The target is a DUF3891 family protein from an Anaerolineales bacterium.

Target sequence: MFPSRKRELIISQREHLRLVAQLALFWGNSQFDRPVLPWEPFRRGVAFHDWHYPELDTLAIIGAPEADWLAITKEGMAAEWGDPVTDIIIKLHLQRLLSINPSEERQALMAQLEAEIVALLPATGFSRADFVWADQITRLCDNISFFFCFEEPRQRTYAVGSRVGRDETLEVTLEVTGDGRVIVSPWPFSVPYIAGTLIGYDAAGYPDKLVPHLVPYHICG

Starting minibinder sequence: MKRLTKADIDRMKEGNPILAEFIDALQEIGENMDPDASLQEFIAAIDDLPIKFPAVLSGDPDYGDPDELSDLMLQVTLDFADRQEERQ

Every structure and every change in binding described here is a computed prediction, not a measurement.

Round 1 tests Asp71Val, which is predicted to bind far worse than the parent sequence, meaning the best design so far. In the binder's fourth helix, Asp71 forms a salt bridge with target Arg14 and rests against target Trp51, close to the like charge of target Glu55. Valine keeps only the Trp51 contact, suggesting that the salt bridge is worth more than relief from the nearby repulsion. Asp71 stays.

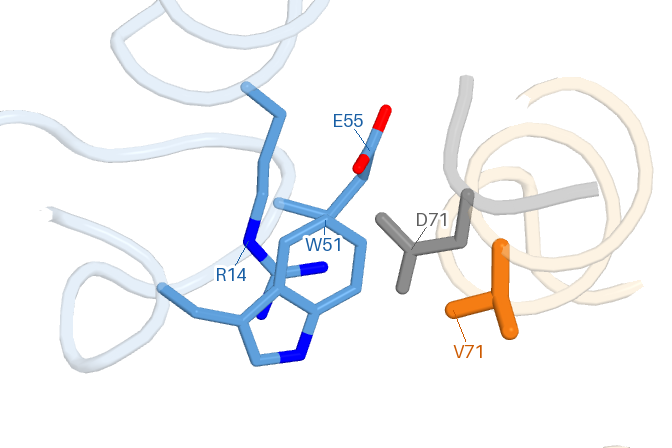
Asp71Val beside target Arg14, Trp51 and Glu55, with the old side chain gray, the new one orange and the target's residues blue. Throughout, dashed lines are the polar contacts of just the one model drawn; the description keeps to bonds found in a majority of the models.

In round 2, Asp47Gln is predicted to be very harmful to binding. From the binder's third helix, Asp47 makes a salt bridge with target Arg18 and a hydrogen bond to the backbone of target Thr197. The variant cannot be placed reliably on the target, perhaps because a longer, neutral side chain cannot satisfy both partners. Aspartate is retained.

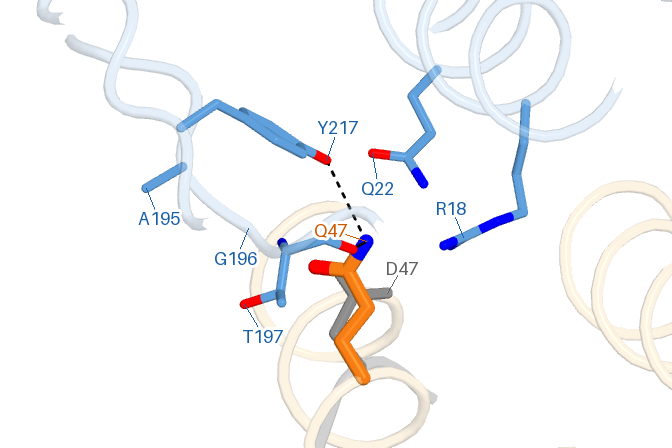
Asp47Gln with target Arg18, Gln22, Thr197 and Tyr217.

If Met1Trp is introduced, as in round 3, binding is expected to weaken sharply. The binder's N-terminal methionine nestles among target Phe48, Trp51 and Trp81. Tryptophan still reaches Trp51 and Trp81 but loses Phe48. A flexible side chain seems to fit this aromatic cluster better than a broad, rigid ring, and Met1 remains.

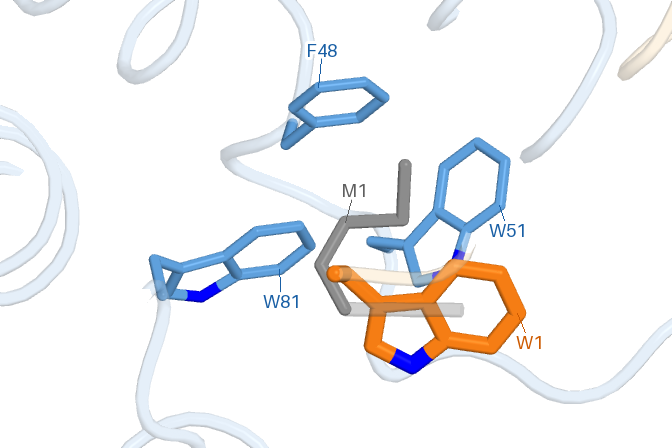
Met1Trp with target Phe48, Trp51 and Trp81.

Round 4 brings Leu69Phe, likely a major setback. Leu69, in the binder's fourth helix, only grazes target Glu55, yet the variant has no dependable binding mode. So faint a contact does not explain the result, although a larger ring might disturb the binder's own packing. The mutation is dropped.

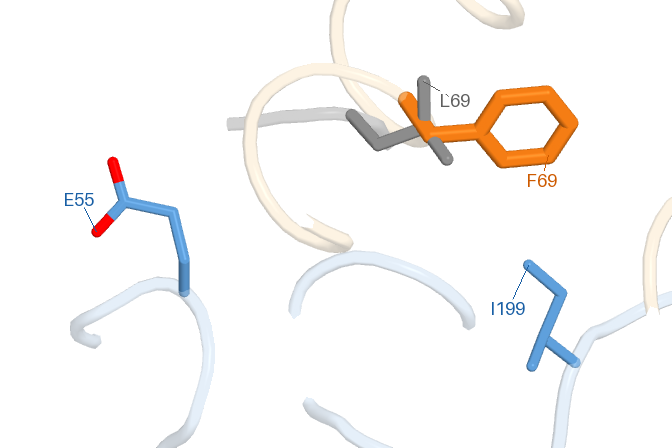
Leu69Phe with target Glu55 and Ile199.

Ala81Gly, in round 5, is expected to bind much worse than the parent sequence. The methyl group of binder Ala81 lies against target Leu25, and without it the arrangement of the complex becomes uncertain. Glycine both removes that hydrophobic surface and tends to loosen helices, so either effect could be responsible. Alanine stays in the fourth helix.

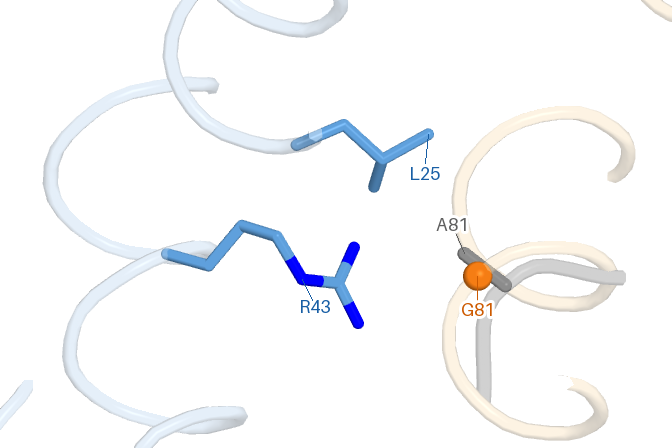
Ala81Gly with target Leu25 and Arg43.

In round 6, Ser70Gln is computed to do severe harm to binding. Ser70, also in the binder's fourth helix, hydrogen bonds to target Glu15 and Glu55, and a backbone hydrogen bond further links it to Glu55. No trustworthy placement emerges with glutamine. The chains may approach too closely here to admit a longer polar side chain, and serine is kept.

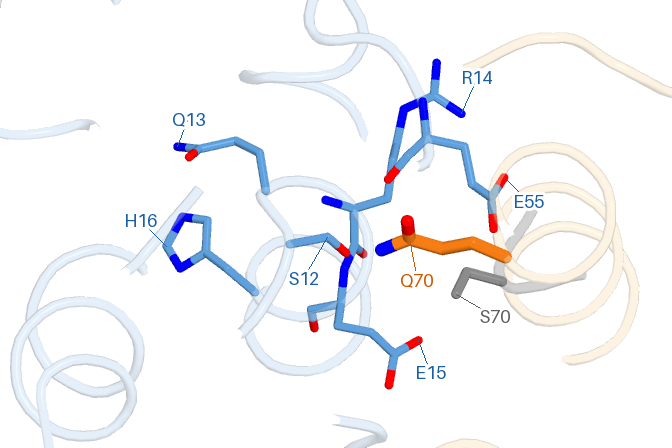
Ser70Gln laid onto the parent's pose, with target Arg14, Glu15 and Glu55.

With Leu74Val in round 7, predicted binding weakens greatly. Binder Leu74 reaches from the fourth helix to target Arg18 and Ala21. The variant docks differently, with valine against target Thr197 and Ile199 instead. Shorter and branched near the backbone, valine may be unable to fill the space that holds the helix in its original position. The parent sequence is unchanged.

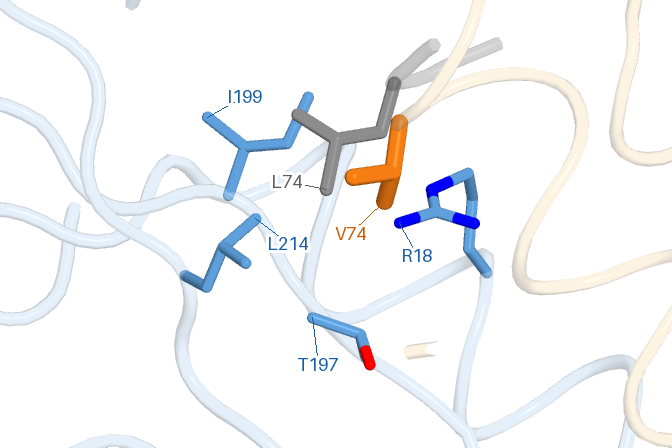
Leu74Val with the old binder laid onto the new pose, showing target Arg18, Thr197, Ile199 and Leu214.

Round 8 tries Asp82Asn, which is likely a large step backward. Asp82, in the binder's fourth helix, pairs with target Arg43 while sitting near negatively charged target Glu40. Asparagine has a similar shape without the charge, and it leaves the binder's position in doubt. As at position 71, attraction to arginine appears to outweigh repulsion from a neighboring acid. Asp82 stays.

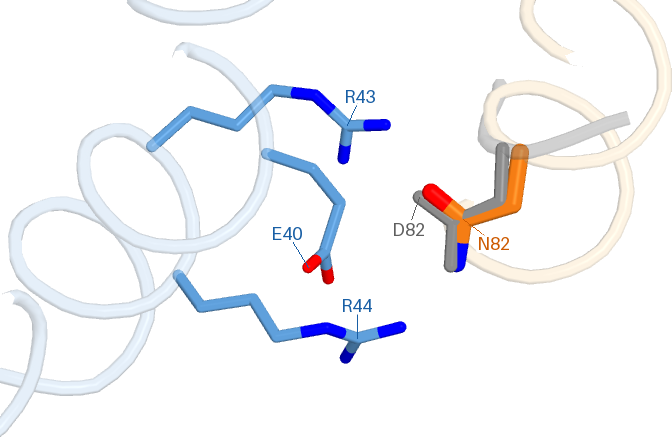
Asp82Asn laid onto the parent's pose, with target Glu40, Arg43 and Arg44.

Relative to the parent sequence, Asp71Gln in round 9 is predicted to bind far worse. Glutamine is polar, but it cannot reproduce the aspartate's salt bridge with target Arg14, and its own contacts cannot be assigned with confidence. With both a hydrophobic and a polar neutral replacement faring badly, the negative charge looks important, and it is retained.

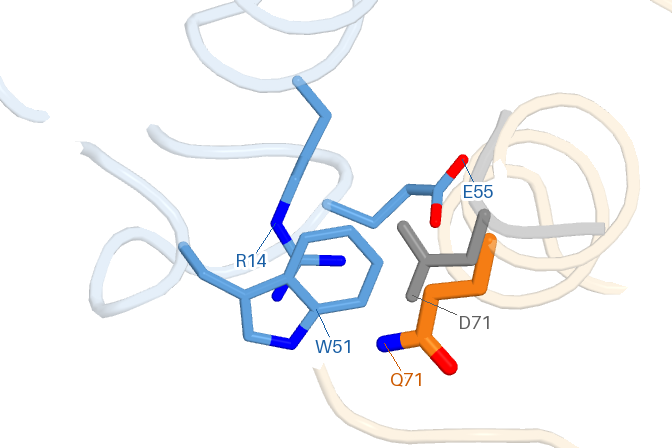
Asp71Gln laid onto the parent's pose, with target Arg14, Trp51 and Glu55.

In round 10, Met1Thr is modelled as highly damaging to binding. Threonine is shorter and more polar than methionine, so it may fall short of target Phe48, Trp51 and Trp81, though the complex is too uncertain to show this. Together with the tryptophan result, this suggests that the site needs both hydrophobic reach and flexibility. Methionine keeps its place.

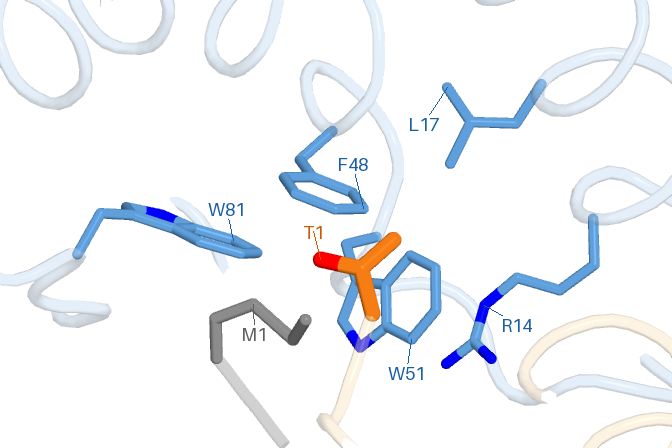
Met1Thr laid onto the parent's pose, with target Phe48, Trp51 and Trp81.

When round 11 introduces Glu85Ala, binding is expected to fall steeply. Near the end of the binder's fourth helix, Glu85 forms a salt bridge with target Arg34 and leans on target Trp39. Alanine gives up both and merely brushes target Glu40. Charge and length may each matter, since this mutation removes them together. Glu85 is kept.

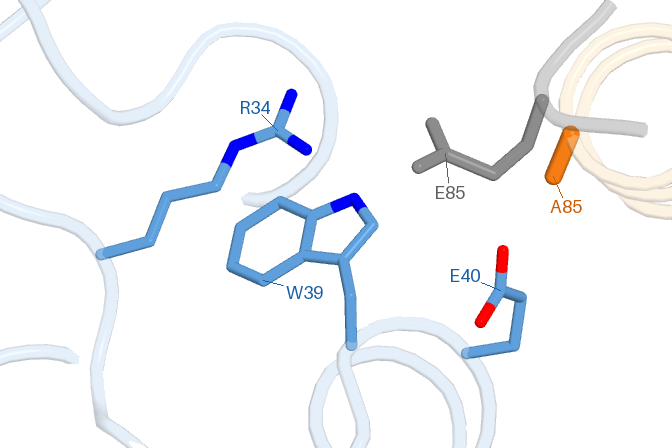
Glu85Ala with target Arg34, Trp39 and Glu40.

Ser58Met, in round 12, is likely a serious setback. Ser58 lies in a binder loop and only skims target Leu210 and Pro212. Methionine could in principle add hydrophobic contact there, but the variant yields no convincing docked structure. The contacts leave this loss unexplained, and the mutation is set aside.

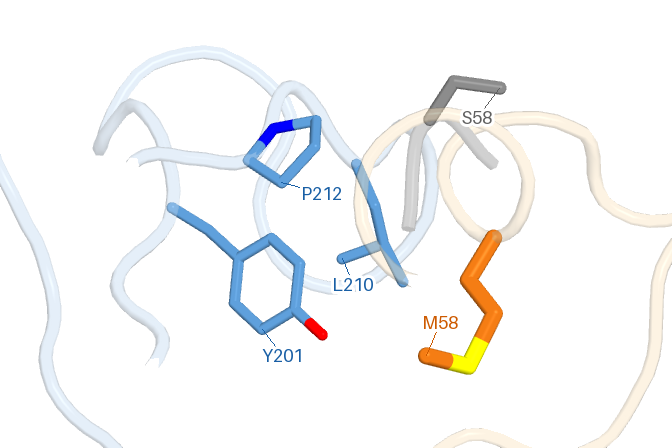
Ser58Met laid onto the parent's pose, with target Tyr201, Leu210 and Pro212.

Round 13 tests Ile51Lys, which is predicted to bind better than the parent sequence. Ile51, in the binder's third helix, touches target Leu214, and lysine preserves that contact, presumably through the hydrocarbon part of its side chain. Elsewhere, binder Asp71 is no longer close to the like charge of target Glu55. That relief may help, but lysine gains no salt bridge, and its own contacts do not explain the benefit. Ile51Lys joins the parent sequence.

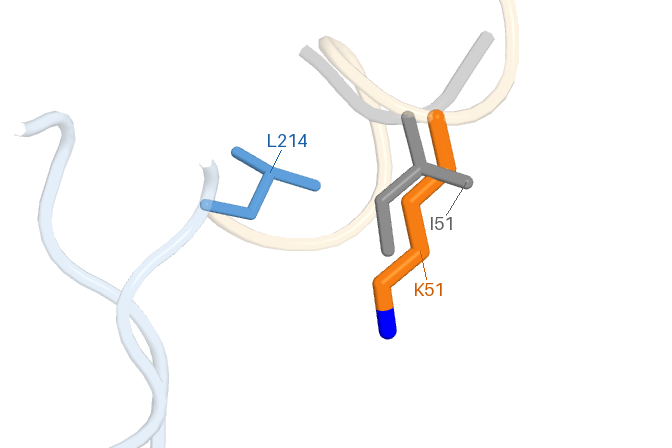
Ile51Lys with target Leu214.

In round 14, Leu57Phe is predicted to benefit binding. In the updated parent, this binder loop residue contacts target Pro212 and Leu214. Phenylalanine keeps Pro212 and trades Leu214 for target Ile199, while binder Pro50 also shifts from Leu214 to Ile199. The wider aromatic ring plausibly fits better over this hydrophobic patch on the target's strands. Leu57Phe is carried forward alongside Ile51Lys.

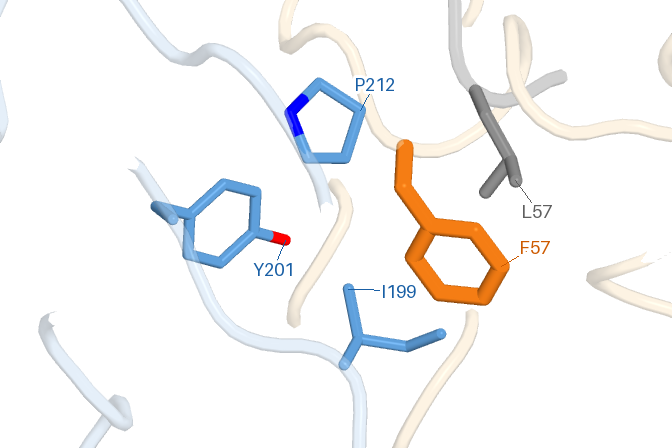
Leu57Phe with the old binder laid onto the new pose, showing target Ile199, Tyr201 and Pro212.

If Thr77Tyr is added, as in round 15, binding is expected to weaken. Thr77, in the binder's fourth helix, scarcely reaches target Gln22 and Leu25, whereas tyrosine lies against target Arg18 and hydrogen bonds to it. Binder Asp47 also gains a hydrogen bond to target Tyr217, and binder Ala81 a backbone hydrogen bond to target Arg43. However, binder Asp47, Phe57 and Leu74 lose their packing against target Thr197, Pro212 and Arg18, respectively. The new hydrogen bonds apparently do not repay the disturbed fit, so Thr77 remains.

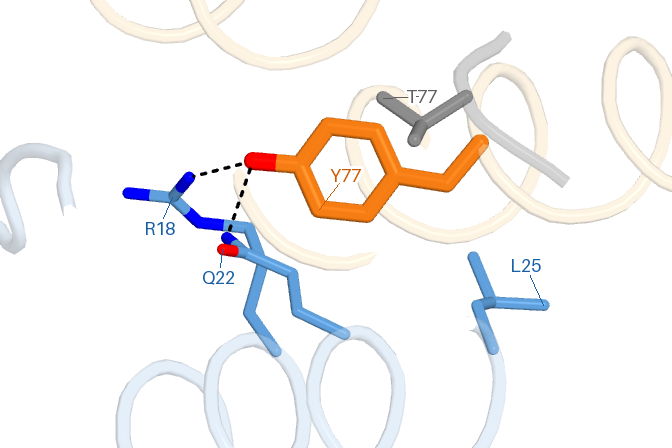
Thr77Tyr with target Arg18, Gln22 and Leu25.

Round 16 brings Leu39Gln, likely a substantial setback. From the binder's third helix, Leu39 covers target Leu25 and Phe26. With glutamine, no binding orientation is well supported. Burying an amide against these nonpolar side chains would probably cost it hydrogen bonds to water without offering replacements. Leucine stays.

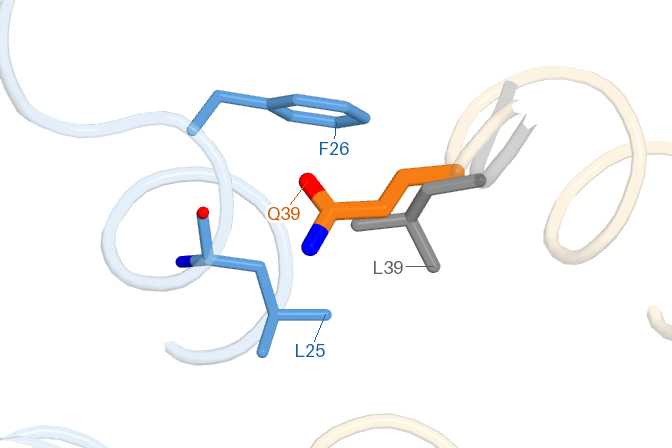
Leu39Gln with target Leu25 and Phe26.

Leu74Asp, in round 17, is computed to bind far worse than the parent sequence. Aspartate still touches target Arg18 but forms no salt bridge with it and loses target Ala21, while binder Met1 loses contact with target Phe48. Like valine, aspartate seems to lack the nonpolar reach this site needs. An arginine nearby does not necessarily call for an acid, and Leu74 is retained.

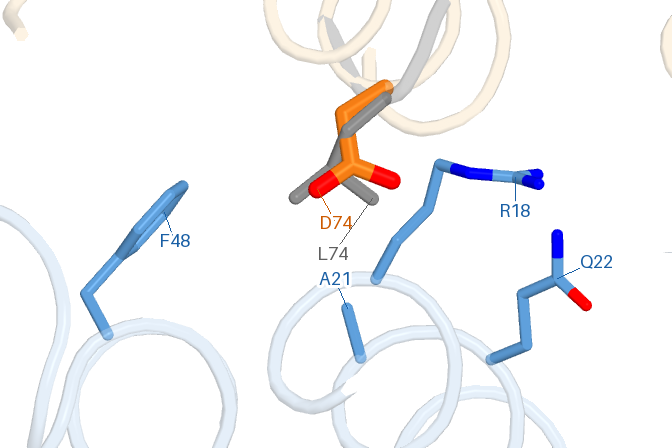
Leu74Asp with target Arg18, Ala21, Gln22 and Phe48.

The best design overall is Ile51Lys+Leu57Phe, which is predicted to bind far better than the starting minibinder and has a confidently modelled interface.

Final sequence: MKRLTKADIDRMKEGNPILAEFIDALQEIGENMDPDASLQEFIAAIDDLPKKFPAVFSGDPDYGDPDELSDLMLQVTLDFADRQEERQ

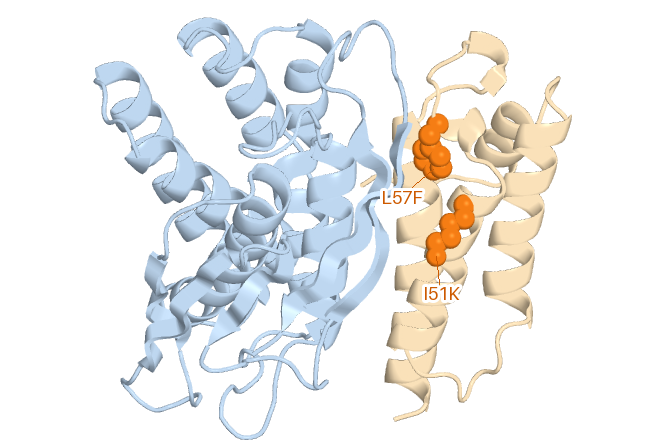
The whole final complex, with the target pale blue, the binder pale orange and the Ile51Lys+Leu57Phe side chains as orange spheres.

For this target, the predictions favor a binder that combines well-placed acids with closely fitted hydrophobic side chains. Binder Asp47, Asp71, Asp82 and Glu85 pair with target Arg18, Arg14, Arg43 and Arg34, respectively, and every neutral replacement tried is strongly disfavored, even where a target acid lies close by. A small polar serine at binder position 70 suits the approach to target Glu15.

The favored nonpolar contacts place a flexible binder Met1 against target Phe48 and Trp51, binder Leu39 over target Leu25 and Phe26, binder Leu74 against target Arg18 and Ala21, and binder Ala81 beside target Leu25. Binder Gln40, Ile43, Met73 and Leu78 also line the interface, but their preferences are untested. The predicted gains come along the target's strands, with binder Lys51 against target Leu214 and an aromatic binder Phe57 over target Ile199 and Pro212.

The predictions argue against neutralizing the paired acids, shortening the hydrophobic anchors or making them polar, and putting larger side chains at binder positions 1 and 70. They also discourage treating a light contact as spare room, since the bulkier residues tried at binder positions 58, 69 and 77 all weaken computed binding.